Biochemist: The target is 3-isopropylmalate dehydratase, a leucine biosynthesis enzyme, here from the Terrabacteria group.

Its sequence: MILEGAAVVIRQDNIDTDVLYPGSYLNIADPEQMKPYLFEGLDPSLRDQLGRPTILVVGENFGTGSSREHVPHAMLAWGIRCVLGKSFARIFYRNCINLGLPAIVCPEAVDAAEPGVTVRIDTDTGTVHVGDATFQAVPLPSFMRDMLASGGLVDWARRRLAEAG

The starting nanobody: QVQLQESGGGLVQAGGSLRLSCAASGITISKNSVAWYRQTPGKQRERIAIITPDGKVDYVDSVKGRFTISRDDAKNTMYLQMNSLIPEDTAVYYCNLMRGEGYESDEFWGRGTQVTVSS

Where do they meet?

Structural biologist: Mostly on target loops bearing Asn14, Asp16, Glu60, Asn61, Thr64, Gly65, Ser87 and Phe88, along with helical Arg90 and Tyr93. Numbering is sequential along each chain, with no antibody scheme. All structures and binding changes here are computed predictions, not measurements.

Biochemist: What do Met98Ser and Asp106Gln do in the binder's CDR3?

Structural biologist: They make a far poorer predicted binder. Met98 originally rests against the target's Asn14 and Thr64, and Asp106 forms a salt bridge with its Arg90. The variant has no reliable placement; losing either the packing or the charge could be responsible.

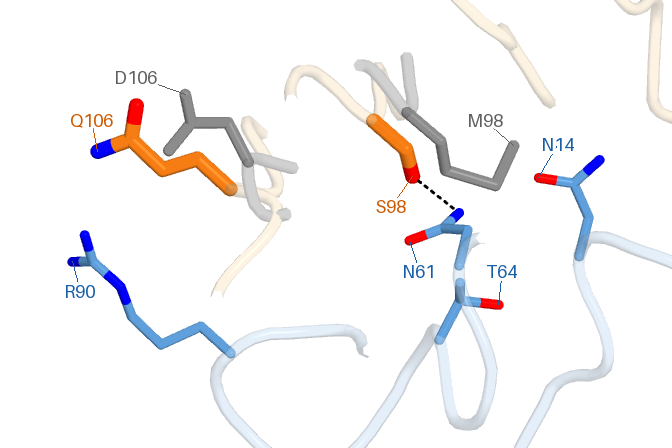
Met98Ser and Asp106Gln, with old side chains gray, new ones orange, and target Asn14, Thr64 and Arg90 blue. In every panel, a dashed line is a polar contact in that particular model; the description keeps to bonds found in a majority of the models.

Biochemist: And Ser105Thr, in the same loop?

Structural biologist: The modelled interaction gets much weaker. Ser105 hydrogen-bonds to the target's Asn61 and Ser87 and pairs backbones with Phe88 and Arg90. Threonine keeps the hydroxyl, but its extra methyl may not suit this version of the loop. Without a dependable pose, that is conjecture.

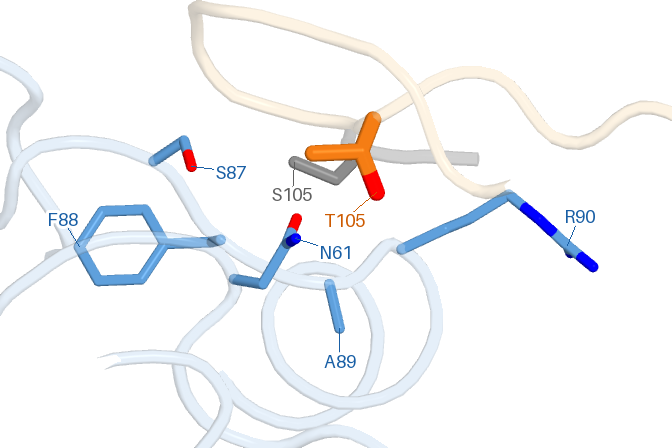
Ser105Thr beside target Asn61, Ser87, Phe88 and Arg90.

Biochemist: What about Ser33Glu in CDR1 with Ser105Gly?

Structural biologist: That is a much poorer predicted binder, with no settled pose. Glutamate replaces a serine that hydrogen-bonds to target Asn14, while glycine removes the hydroxyl at 105 and may loosen CDR3. Their effects cannot be separated.

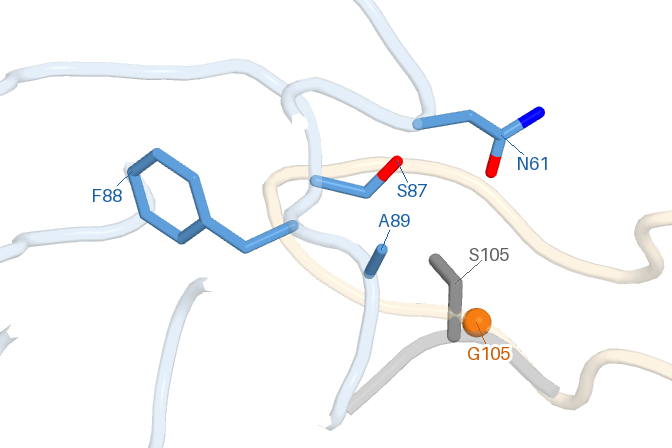
Ser105Gly overlaid on the earlier pose, near target Asn61, Ser87 and Phe88.

Biochemist: How does Tyr103Arg in CDR3 fare?

Structural biologist: It greatly weakens the modelled interaction. Tyr103 lies against a largely nonpolar target patch including Tyr93, Val105, Val138 and Leu140, and hydrogen-bonds to both valines' backbones. A flexible, charged side chain probably substitutes badly for the ring, though the variant's placement is uncertain.

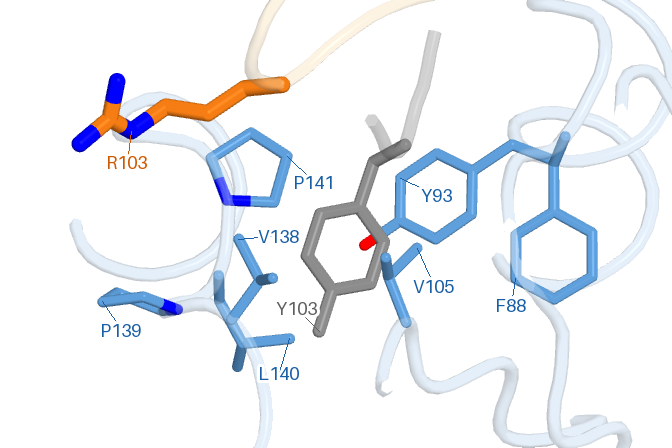
Tyr103Arg overlaid on the earlier pose, near target Tyr93, Val105 and Val138.

Biochemist: And Tyr103Val with Ser105Leu?

Structural biologist: A far poorer predicted binder, so the starting design remains the reference for comparison. Valine lacks tyrosine's reach across that patch, and leucine cannot make serine's side-chain hydrogen bonds. No trustworthy pose shows which matters more.

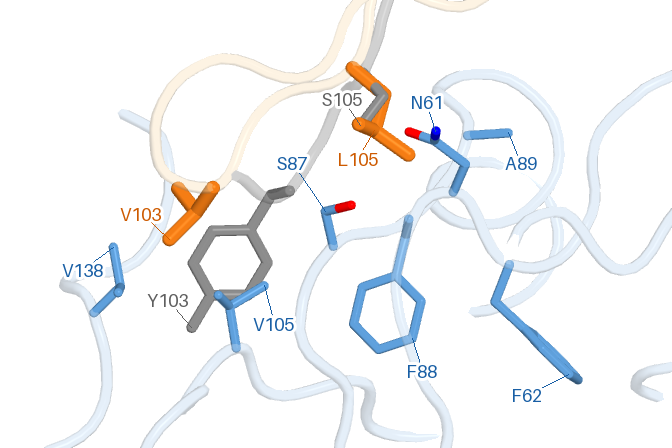
Tyr103Val and Ser105Leu overlaid on the earlier pose, near target Asn61, Phe88 and Val138.

Biochemist: What happens with Gly100Arg and Glu104Leu, both in CDR3?

Structural biologist: The modelled interaction gets stronger, and this becomes the reference. Gly100 only grazes the target's Asn61 and Ser87, whereas Arg100 forms a salt bridge with its Glu60 and leans on Ser87. Leu104 gives up glutamate's salt bridges to target Arg90 and Arg94 but nestles against Phe88, Arg90 and Tyr93.

The loop also adjusts. Binder Glu101 pairs with target Arg90, and Tyr103 takes over from Gly102 in bonding to the backbone of target Phe88, while losing its hydrogen bond to target Val105. Either mutation, or both, could supply the gain.

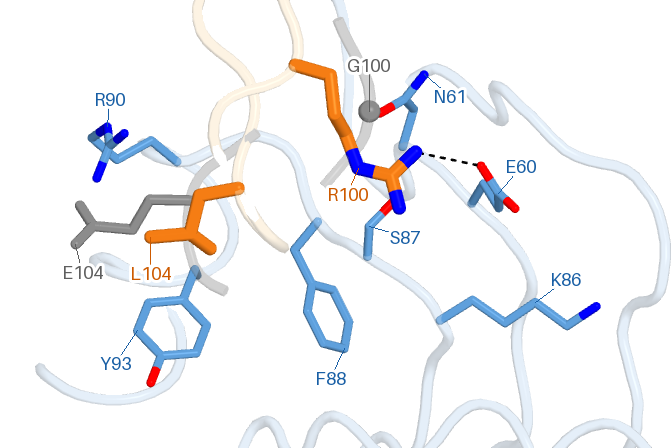
Gly100Arg and Glu104Leu with target Glu60, Ser87, Arg90 and Tyr93.

Biochemist: On that reference, what does Ser33Arg do?

Structural biologist: It yields a poorer predicted binder. Ser33 now only skims the target's Asn14 and Asn61. Arginine gains a hydrogen bond to Asn14, but binder Ile50 loses its packing there, and Met98 and Glu107 stop packing against target Thor64. Those losses may outweigh the new bonding, which includes one from Glu107 to Thor64.

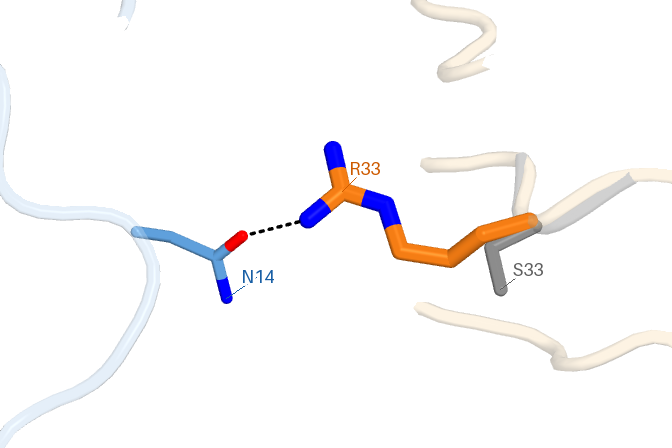
Ser33Arg near target Asn14, with the old binder overlaid on the new pose.

Biochemist: And Ser105Thr in this background?

Structural biologist: Here it gives a better predicted binder and is carried forward. Thr105 keeps the hydrogen bond to target Asn61 and the backbone pairing with Phe88 and Arg90, and adds packing against Asn61. Since the same mutation hurts the starting design, the altered CDR3 presumably accommodates the methyl differently.

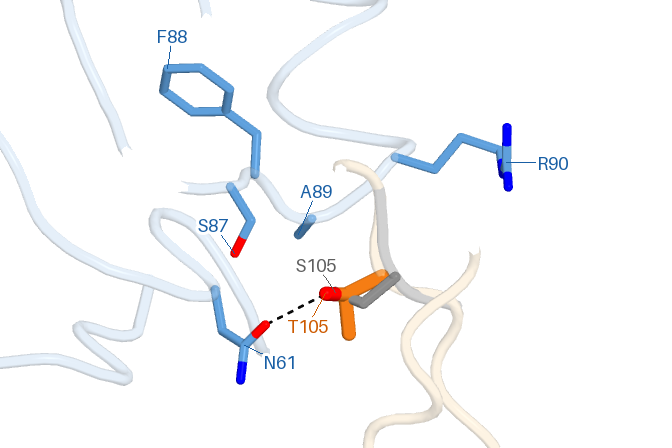
Ser105Thr with target Asn61, Phe88 and Arg90.

Biochemist: The next step combines Met98Asn and Arg100Thr.

Structural biologist: The modelled interaction becomes far weaker. Asn98 trades packing against target Thor64 for hydrogen bonds to Asn61 and Thor64, while Thr100 makes no lasting contact. Losing the salt bridge to target Glu60 is a plausible cause, but losing methionine may contribute.

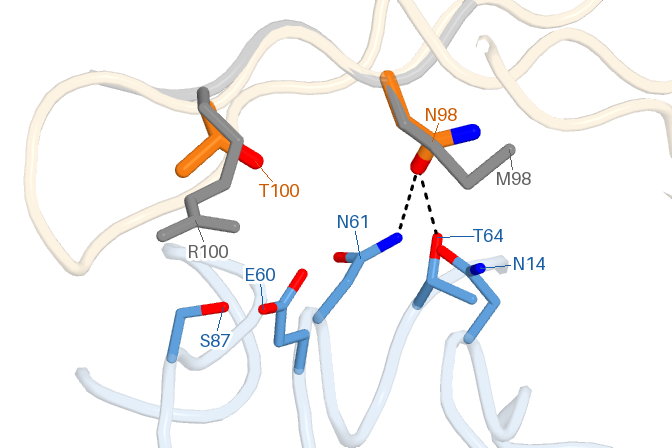
Met98Asn and Arg100Thr near target Glu60, Asn61 and Thr64.

Biochemist: What about Ser33Gln with Thr105Tyr?

Structural biologist: That pair makes a poorer predicted binder. Gln33 gains a hydrogen bond to target Asn14. Tyr105 preserves the backbone pairing and lies against the target's Asn61 and Ser87, but its hydrogen bond to Asn61 goes, as does binder Arg100's contact with Ser87. The ring may crowd this spot, though its effect is not isolated.

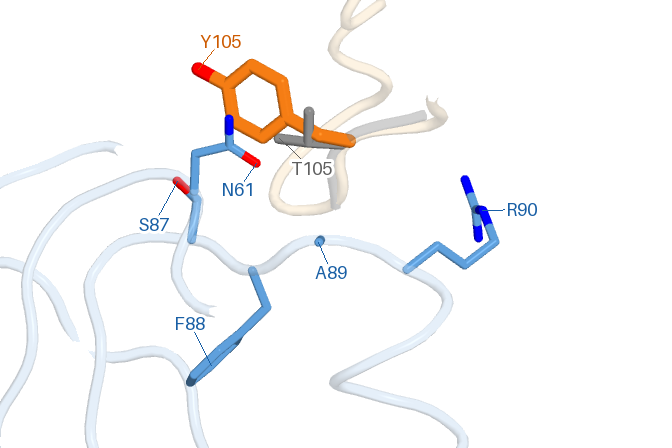
Thr105Tyr beside target Asn61, Ser87 and Phe88.

Biochemist: And Arg100Ser with Tyr103Phe?

Structural biologist: Together they weaken the modelled interaction sharply. Phe103 keeps the backbone bond to target Phe88 and the contacts with its Val105 and Val138, adding Tyr93. Ser100 loses hold of target Glu60 and Ser87, making it the likelier cause.

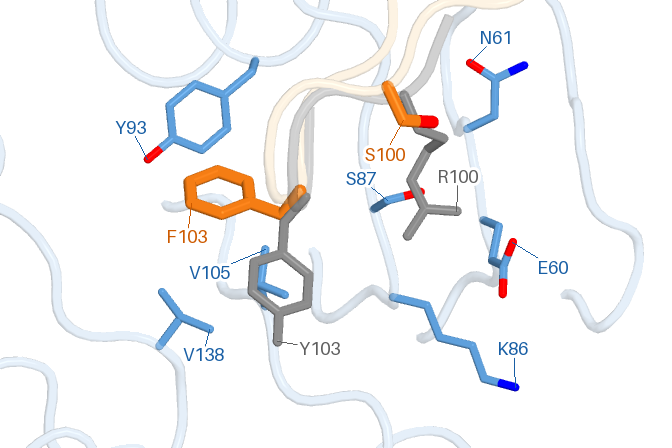
Arg100Ser and Tyr103Phe with target Glu60, Ser87, Tyr93 and Val138.

Biochemist: What does Glu101Val do in CDR3?

Structural biologist: Predicted binding is about the same, and the reference stays. By now Glu101 only brushes target Arg90, as does valine, suggesting that its charge contributes little here.

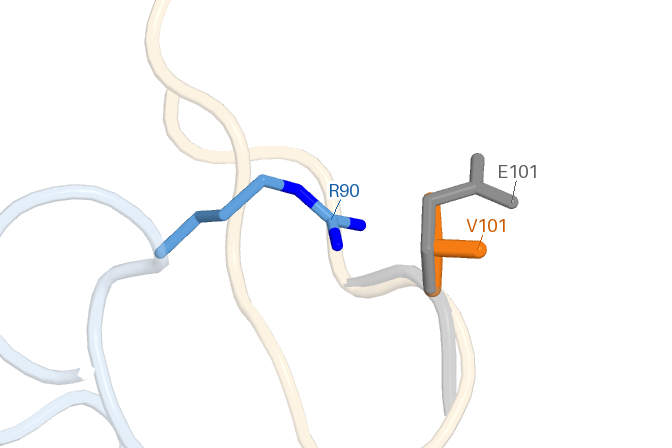
Glu101Val near target Arg90.

Biochemist: How about Ile50Pro in CDR2 with Arg100Glu?

Structural biologist: The result is a far poorer predicted binder. Pro50 loses isoleucine's contact with target Asn14, and Glu100 cannot pair with the like-charged target Glu60. The nanobody shifts, losing its Arg47 hydrogen bond to the Asn14 backbone and its packing against target Thor64.

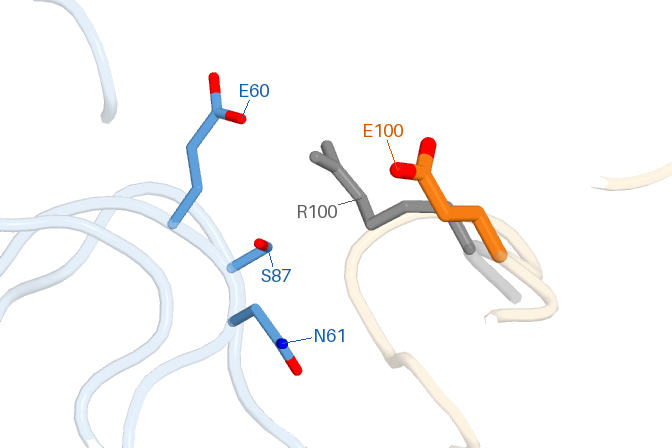
Arg100Glu near target Glu60, Asn61 and Ser87.

Biochemist: And Ile50Thr with Arg100Ser?

Structural biologist: Again the modelled interaction gets much weaker. Neither new residue holds a contact, and the pose shifts with the same losses. This happens without proline or charge reversal, so the missing isoleucine and arginine contacts may be explanation enough.

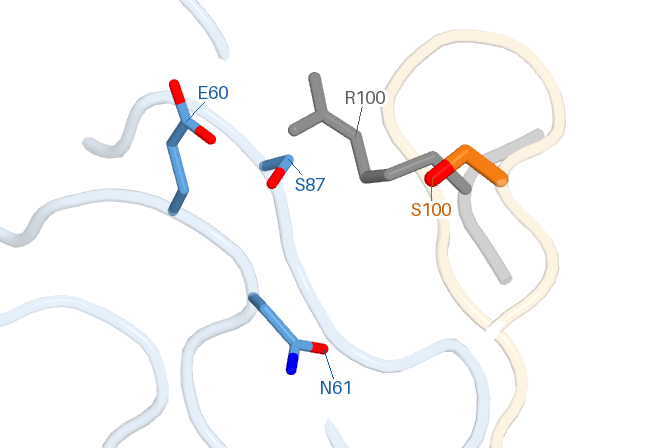
Arg100Ser near target Glu60, Asn61 and Ser87.

Biochemist: What comes of Ser33Val with Asp54Glu in CDR2?

Structural biologist: A better predicted binder, which becomes the reference. Val33, like serine, scarcely meets the target's Asn14 and Asn61, and neither acid at 54 has a stable contact. The contacts do not explain this gain.

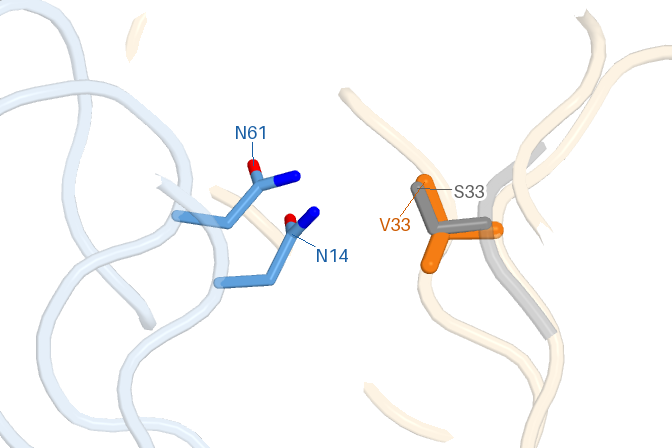
Ser33Val near target Asn14 and Asn61.

Biochemist: Which design is best overall?

Structural biologist: That one, a far better predicted binder than the start, with a confidently modelled interface. It carries Ser33Val, Asp54Glu, Gly100Arg, Glu104Leu and Ser105Thr.

Its sequence: QVQLQESGGGLVQAGGSLRLSCAASGITISKNVVAWYRQTPGKQRERIAIITPEGKVDYVDSVKGRFTISRDDAKNTMYLQMNSLIPEDTAVYYCNLMRREGYLTDEFWGRGTQVTVSS

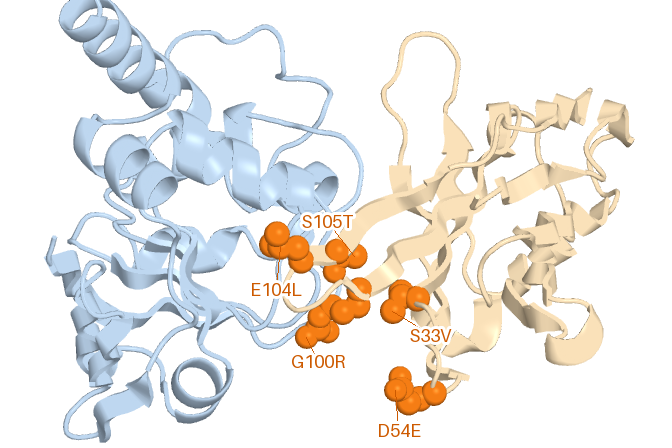
The final complex, with the target pale blue, the binder pale orange and the mutated side chains as orange spheres.

Biochemist: So what does this target want from a binder?

Structural biologist: The predictions favor a CDR3 that pairs backbones with the target's Phe88 and Arg90. Around that, they favor arginine at 100 for target Glu60, tyrosine at 103 for the nonpolar patch, and leucine at 104 against target Arg90 and Tyr93. Position 105 suits a small hydroxyl side chain facing target Asn61, with threonine preferred only once Arg100 and Leu104 are present.

The favored design also keeps Asp106 paired with target Arg90, Met98 and Glu107 against target Thor64, and Ile50 against target Asn14. From the framework, Arg47 pairs with target Asp16, while Tyr37 and Trp109 cover target Gly65.

The predictions argue against arginine at binder positions 33 or 103. On evidence from paired mutations only, they also discourage replacing Arg100, Met98 or Ile50, using glutamate or glutamine at 33, and putting glycine or a bulky residue at 105.